The target was a glycosyltransferase family 8 protein from Thermothielavioides terrestris.

Target sequence: MPRAYWLYPQEKKLASHIVLLQPSATEFARVMDAVRDAAPGDYDMEILNRLYGDSALVLPHRPYALLTREYFREPWNHSHYLGSDREQWDPVAVYSEAKYLHFSDWPMPKPWLPADEELRLQVQPKCYVNDGGVESCAERELWNGWRNEFKERRKRVCGTGT

Starting minibinder sequence: SNTAEVDDGGVAIRSPDRSSLLVFTPDAVAQVLLDDVNFDEDRDVDALLPVVDESGRVVLRPVTIRIRKR

Computed backbone of the complex, before any changes:
């Protein structure tokens, strides 16, 4: 399980976006007990952290826990993700090194759900003016590209069903 | 509740945005993406769980996830 970098170090929770488990009757029984004992506000991440938070292999977050929401942050505000105040944010390089991308774009729905074009235009990542006075929209272009690619791949795999 | 019964004796655990379920059975762990986020009414969701058979092949096992209003 990768580190939930957006909560670290205040919270040492692991992200439930990618989990590698071997199913067994013993592990299933542990899951059923944890579900029985779950609080009303517990979701999948809380339950998995209770079961495995202290025992799981912690994966690095840059390859395995990049959130799409990271691309909504100001260009100077990525030190949590980068692990440094000195590394410059490069949205193209960060995406190219990532092996897994998790869609987390509230109020925008997940890419497998319907969404209004008006909402997308309202909430998409901002553009920023660079030192040369030229508007840079790299985050917006990448983000829109990811959502379009997800929809196109889903259509290819599942067909054009409604 | 953030959990639902699976007809094969498993459990499904809701994501915070209600767009997916994490499903556990004795022999499978899978994420099921939901086309409808309505959990305020009783409904059944049919899904195909990827299960590794005894020969090491991935097969799709049909299950019904029972979402029940509280």
């Amino acid at each position: 399980m990768p580190r939930a970098y957006w909560l670290y170090p205040q919270e040492k929770k692991l992200a439930s976006h990618i989990v590698l488990l071997q199913p067994s009757a013993t592990e299933f029984a542990r899951v059923m007990d944890a579900v029985r004992d779950a609080a009303p506000g517990d979701y999948d991440m809380e339950i998995l952290n209770r079961l495995y938070g202290d025992s799981a292999l912690v994966l690095p977050h840059r390859p395995y826990a990049l959130l799409t929401r990271e691309y909504f942050r100001e260009p100077w505000n990525h030190s949590h993700y980068l692990g440094s105040d000195r590394e410059q944010w490069d949205p193209v390089a960060v995406y190219s090194e990532a092996k897994y991308l998790h869609f987390s774009d509230w109020p925008m729905p997940k890419p497998w759900l319907p969404a209004d074009e008006e909402l997308r235009l309202q909430v998409q990542p901002k553009c920023y003016v660079n030192d040369g006075g030229v508007e840079s929209c790299a985050e917006r272009e990448l983000w829109n590209g990811w959502r379009n690619e997800f929809k196109e791949r889903r259509k290819r795999v599942c067909g054009t069903g409604t | 509740s953030n959990t639902a019964e699976v007809d094969d004796g498993g459990v499904a655990i809701r994501s915070p945005d209600r767009s997916s379920l994490l499903v556990f059975t004795p022999d499978a762990v899978a994420q099921v993406l939901l086309d409808d986020v309505n959990f305020d009414e009783d409904r059944d969701v049919d899904a195909l769980l990827p299960v590794v058979d005894e020969s090491g092949r991935v097969v799709l096992r049909p299950v019904t996830i029972r979402i029940r209003k509280r």

All structures and binding effects described here, however plausible, were computed rather than measured.

## Trial 1

For arginine in place of the binder's Gly10 and isoleucine in place of Leu22, much weaker binding was computed than for the parent (the best design so far, here the starting one). Gly10 had grazed target Phe28, and Leu22 had rested against target Asp44 and Leu48. The variant had no reliable pose, so crowding by arginine remained only one possible explanation.

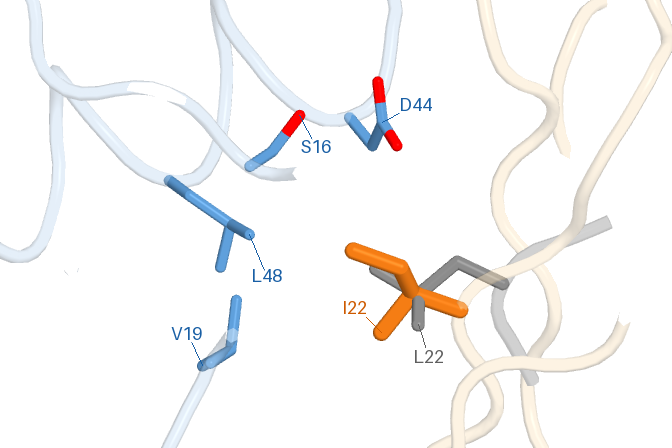
Isoleucine (orange) in place of Leu22 (gray), with target residues including Asp44 and Leu48 (blue). Dashes in these pictures mark polar contacts in a single prediction; the text goes by what most predictions agree on, which may be fewer bonds.

## Trial 2

Glutamine in place of Val11, aspartate in place of Ile13 and glutamine in place of Leu34 sharply lowered the binder's predicted affinity. Val11 and Ile13, on the second strand, had covered a largely nonpolar target patch including Met32, Val35, Tyr43 and Ile47. No dependable pose emerged, but burying polar groups there would probably be costly.

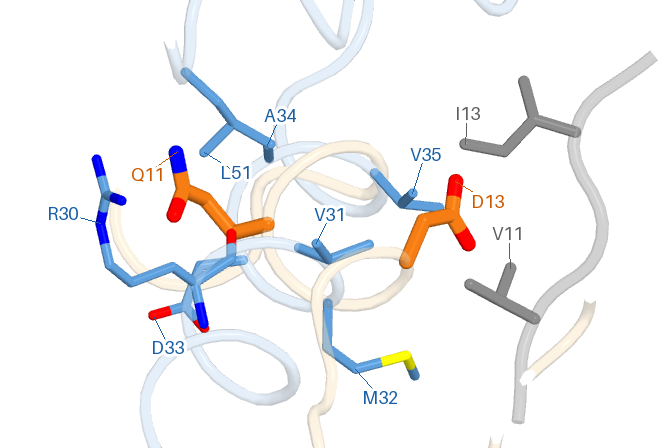
Aspartate in place of Ile13 and glutamine in place of Val11, superimposed on the parent's pose near target Met32 and Val35.

## Trial 3

With asparagine in place of Asp17 and tyrosine in place of Val37, the binder was predicted to fall far short of the parent. Asp17 had formed a salt bridge with target Lys110, while Val37 had only brushed target Leu113. The variant's placement was uncertain, and the effects of lost charge and added bulk could not be separated.

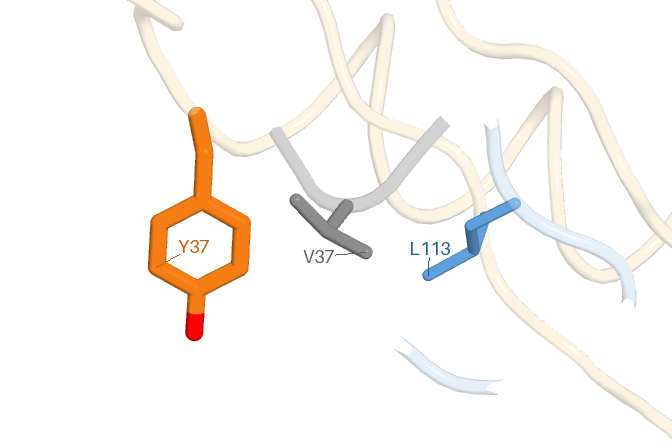
Tyrosine in place of Val37, superimposed on the parent's pose beside target Leu113.

## Trial 4

Serine in place of both Asp17 and Leu34, with valine in place of Pro26, gave much weaker computed binding. The mutations removed the charge facing target Lys110, a rigid ring against target Phe28 and a nonpolar group near target Trp112. Without a credible pose, none could be singled out.

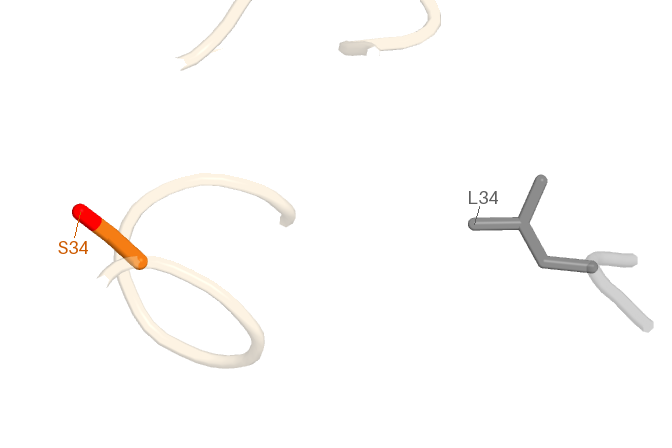
Serine in place of Leu34, superimposed on the parent's pose, with no target residue close enough to draw.

## Trial 5

This trial put leucine in place of Ile13, proline in place of Asp17 and methionine in place of Leu22, and predicted affinity fell. Binder positions 13 and 22, previously against target Ile47 and Leu48 respectively, stayed hydrophobic but changed shape, while proline could not pair with target Lys110. The modelled complex was too uncertain to show which mattered.

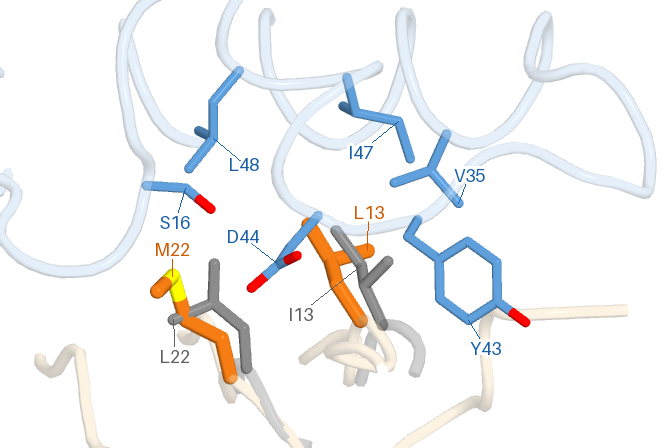
Leucine in place of Ile13 and methionine in place of Leu22, near target Val35, Ile47 and Leu48.

## Trial 6

With arginine in place of Ala28, glutamate in place of Leu33 and proline in place of Leu34, the binder underperformed the parent in the predictions. Ala28 and Leu34 had made only marginal contact, whereas Leu33 had lain against target Trp112. A carboxylate may cover that indole poorly, although no trustworthy pose was available to confirm this.

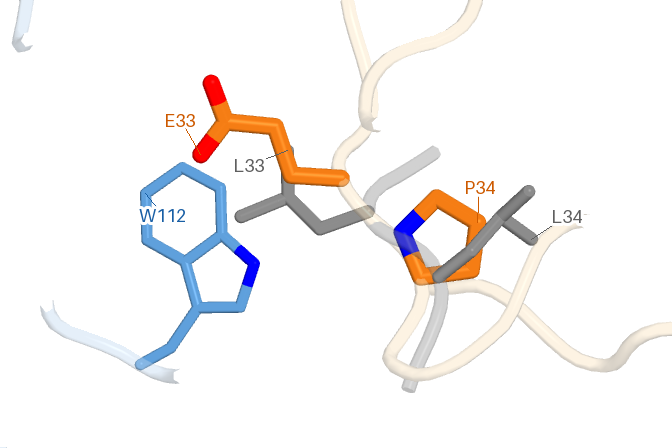
Glutamate in place of Leu33 and proline in place of Leu34, beside target Trp112.

## Trial 7

For phenylalanine in place of Arg14, aspartate in place of Ser19 and methionine in place of Leu22, much tighter binding was computed, and this variant became the parent. Asp19 kept serine's packing and backbone hydrogen bond with target Trp112, and added packing and a salt bridge with target Lys110. Arg14 had scarcely reached the target, whereas Phe14 formed a backbone-to-backbone hydrogen bond with target Asp44. Met22 retained contact with target Leu48 but not Asp44, and binder Pro26 gained a backbone hydrogen bond with target Ser24.

Charge pairing and a closer backbone fit plausibly contributed, but no mutation could be credited alone.

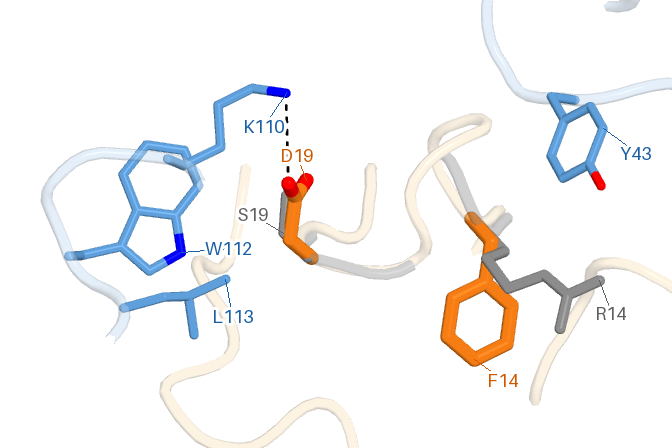
Aspartate in place of Ser19 and phenylalanine in place of Arg14, with target Tyr43, Lys110 and Trp112.

## Trial 8

Histidine in place of Phe24 and phenylalanine in place of Ala28 greatly lowered predicted affinity relative to the new parent. Phe24 had nestled among target Leu21, Phe28, Val31 and Leu48, but histidine kept only Val31 and Leu48. The binder's new Phe28 merely skimmed target Leu21, and its Pro26 lost the bond to target Ser24. The smaller, more polar histidine probably suited this hydrophobic patch poorly, and new contacts with target Tyr43 and Asp44 did not compensate.

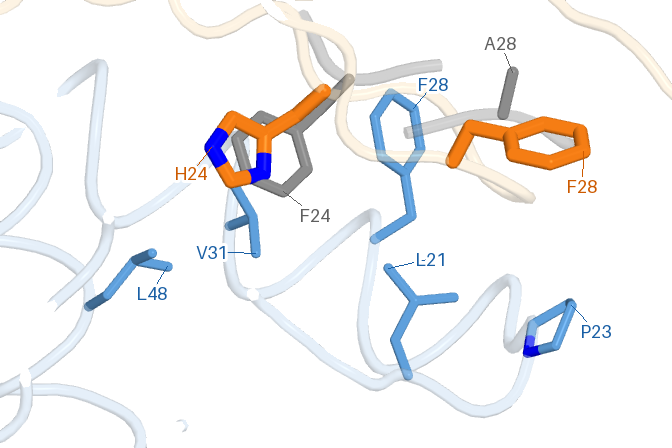
Histidine in place of Phe24 and phenylalanine in place of Ala28, with target Leu21, Phe28, Val31 and Leu48.

## Trial 9

With tyrosine in place of Asn2, glutamate in place of Asp27 and isoleucine in place of Leu34, the binder was predicted to trail the parent by a wide margin. Asn2 had hydrogen-bonded to the backbone of target Pro40 and Asp42, whereas neither Tyr2 nor Glu27 made lasting contact. Ile34 lacked leucine's backbone bond to target Trp112. The binder also shifted, losing contacts at target Ser24, Val35 and Leu113, which suggested that the mutated loops helped hold it in register.

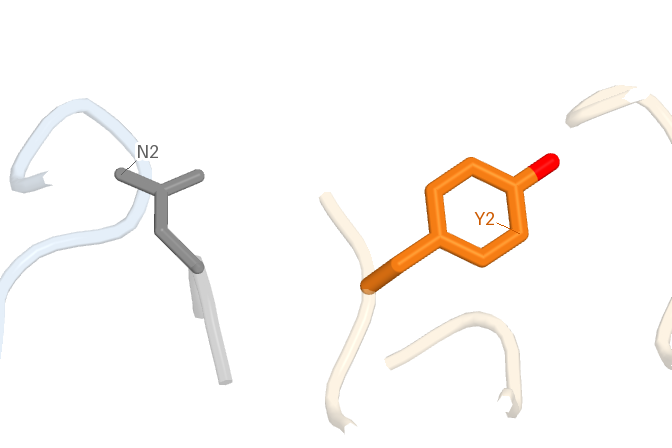
Tyrosine in place of Asn2, with the parent superimposed on the new pose and no target residue close enough to draw.

## Trial 10

Aspartate in place of Asn2, tyrosine in place of Ile13 and phenylalanine in place of Leu34 gave much weaker computed binding. Ile13 had fitted between target Val35, Tyr43, Asp44 and Ile47, where tyrosine may have been too large. No convincing pose was found, however, and the hydrogen bonds at binder positions 2 and 34 could also have suffered.

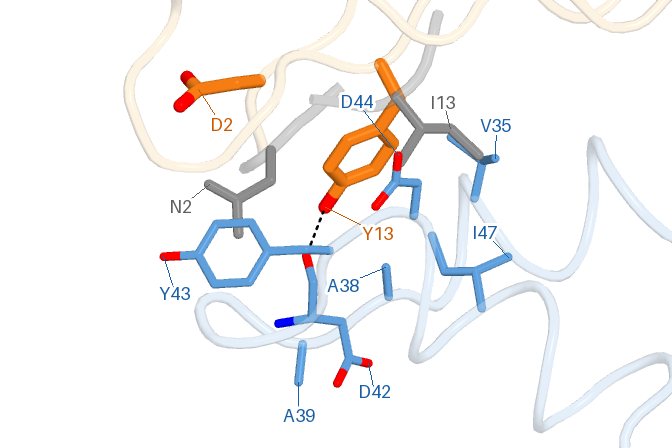
Tyrosine in place of Ile13 and aspartate in place of Asn2, near target Val35, Asp42, Tyr43 and Ile47.

## Trial 11

Asparagine in place of Ser15 and lysine in place of Pro16 raised predicted affinity, and both were carried forward. Lys16 leaned on target Tyr43 as proline had, while Asn15 stayed at the fringe of target Tyr43 and Asp44 and just reached Lys110. These nearly unchanged contacts did not explain the gain.

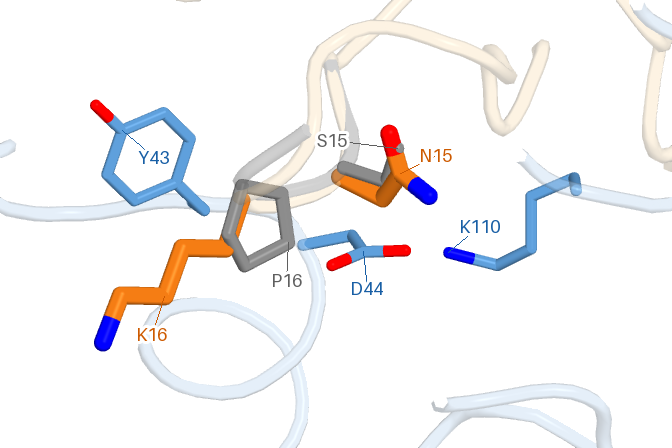
Lysine in place of Pro16 and asparagine in place of Ser15, with target Tyr43, Asp44 and Lys110.

## Trial 12

With serine in place of Asp7 and lysine in place of Pro26, the binder roughly matched the parent's predicted affinity, and neither mutation was kept. Position 7 made no persistent contact in either form. Lys26 still lay against target Phe28, and the loss of the backbone bond to target Ser24 appeared tolerable, as did that of binder Phe24's contact with target Leu48.

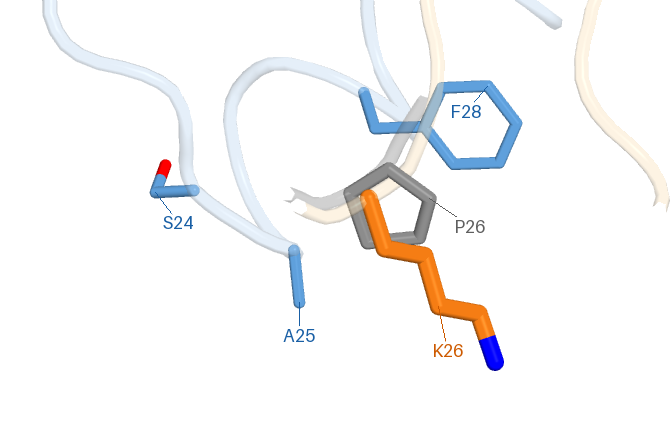
Lysine in place of Pro26, beside target Ser24, Ala25 and Phe28.

## Trial 13

For serine in place of Asp7, tryptophan in place of Asp17 and phenylalanine in place of Val29, computed binding was essentially unaltered, so the parent stood. Trp17 exchanged the salt bridge with target Lys110 for packing against target Trp106. Phe29 kept target Leu21 while trading Pro23 for Val19, and binder Met22 gained contact with target Asp44. Gains and losses may have balanced.

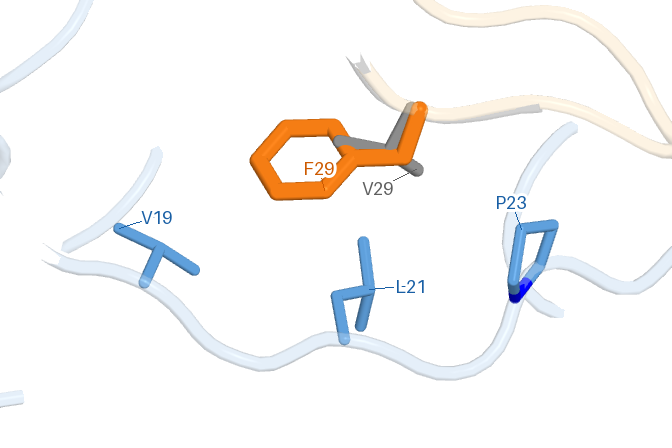
Phenylalanine in place of Val29, with target Val19, Leu21 and Pro23.

## Trial 14

Lysine in place of Pro26, combined with phenylalanine in place of Val29, neither clearly raised nor lowered predicted affinity, and the parent was retained. Lys26 again kept target Phe28 without bonding to Ser24, and Phe29 again covered target Val19 and Leu21. Both positions seemed to accept these larger side chains without benefit.

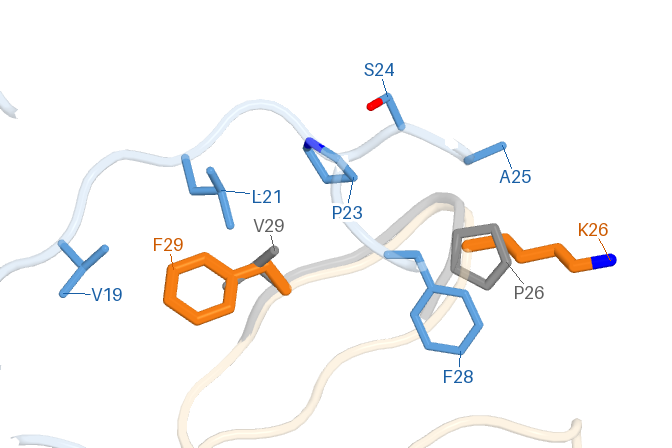
Lysine in place of Pro26 and phenylalanine in place of Val29, near target Val19, Leu21 and Phe28.

## Trial 15

With lysine in place of both Phe14 and Asn15, the binder was predicted to underperform the parent severely. Phe14 had bonded to the backbone of target Asp44, with Asn15 at the edge of the interface. Consecutive lysines at binder positions 14 to 16 might have unsettled this segment, but the variant could not be placed reliably.

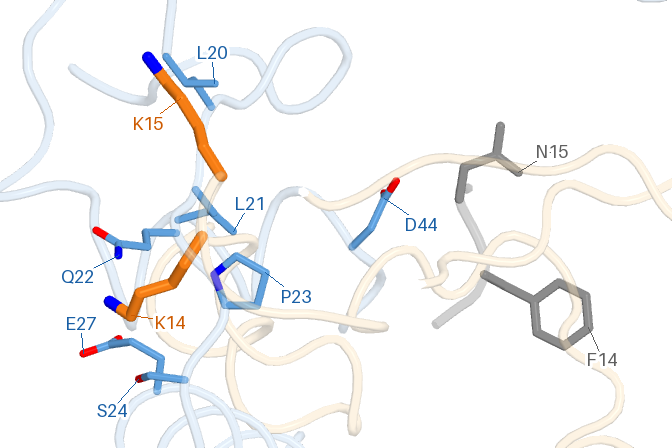
Lysine in place of both Phe14 and Asn15, superimposed on the parent's pose, with target Leu21, Glu27 and Asp44.

## Trial 16

Valine in place of Lys16, isoleucine in place of Pro26 and tryptophan in place of Ala28 gave much weaker computed binding. The original residues had met target Tyr43, Phe28 and, faintly, Pro23, respectively, and the variant had no well-defined pose. As in trial 4, a β-branched residue at position 26 may have strained the binder's loop, though neither trial isolated it.

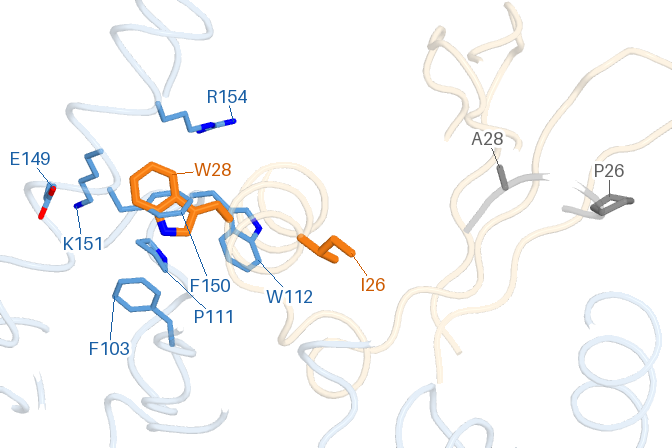
Isoleucine in place of Pro26 and tryptophan in place of Ala28, superimposed on the parent's pose, with target Trp112, Phe150 and Arg154.

## Trial 17

Methionine in place of Phe14, proline in place of Lys16 and lysine in place of Arg18 lowered predicted affinity. The backbone bond to target Asp44 and the contacts with target Tyr43 persisted, leaving the decline unexplained, although restoring proline did partly reverse trial 11.

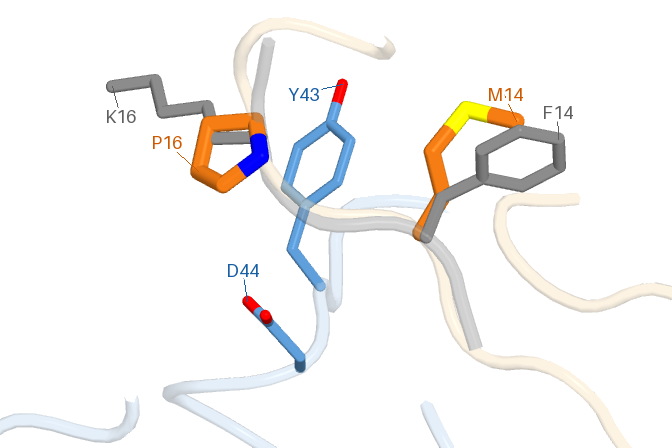
Methionine in place of Phe14 and proline in place of Lys16, beside target Tyr43 and Asp44.

## Trial 18

With aspartate in place of Asn2, histidine in place of Leu33 and proline in place of Asp35, the binder fell below the parent in predicted affinity. Asp2, lacking asparagine's side-chain donor, bonded to the backbone of target Gly41 instead of Pro40 and Asp42. His33 still met target Trp112, and position 35 remained peripheral. Binder Asp19 lost its backbone bond to target Trp112, and Met22 its contact with target Leu48, suggesting a wider loosening.

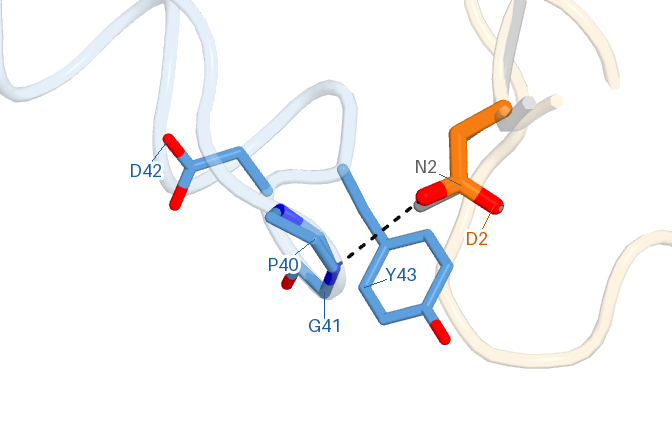
Aspartate in place of Asn2, with target Pro40, Gly41, Asp42 and Tyr43.

## Trial 19

For alanine in place of Phe14 and serine in place of Asp27, much weaker binding was computed. Ala14 preserved the backbone bond to target Asp44, and Ser27, like aspartate, only grazed target Pro23. Elsewhere, binder Pro26 lost its bond to target Ser24, and Val37 its packing against target Leu113. The local contacts did not explain so large a drop, though the phenyl ring may have supported the binder's shape.

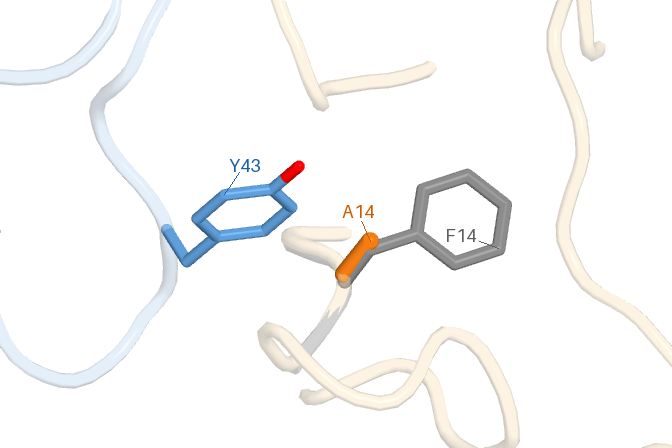
Alanine in place of Phe14, beside target Tyr43.

## Design implications

The best design was that of trial 11, which carried Phe14, Asn15, Lys16, Asp19 and Met22. Its interface was modelled with confidence, and it was predicted to bind far more tightly than the starting binder.

Final sequence: SNTAEVDDGGVAIFNKDRDSLMVFTPDAVAQVLLDDVNFDEDRDVDALLPVVDESGRVVLRPVTIRIRKR

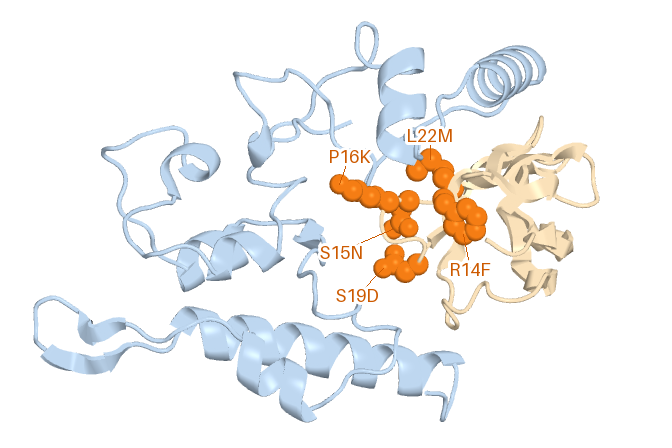
The final complex, with the target pale blue, the binder pale orange and side chains that differ from the start as orange spheres.

The predictions favored a hydrophobic binder face, with aliphatic Val11 and Ile13 around target Val35, aromatic Phe24 among target Leu21, Phe28, Val31 and Leu48, Met22 against target Leu48, and Leu33 against target Trp112. Around it, they favored an amide at binder position 2 for the backbone of target Pro40 and Asp42, a carboxylate at 19 for target Lys110, and backbone bonds from position 14 to target Asp44 and from 19 and 34 to target Trp112. Asn15 and Lys16 were preferred as a pair, while Trp17, Lys26 and Phe29 were merely tolerated.

The predictions disfavored variants with polar residues on the hydrophobic face, and every variant that replaced the binder's Asn2, Ile13, Phe14 or Leu34. Because mutations were always made together, these preferences remained inferences about individual positions.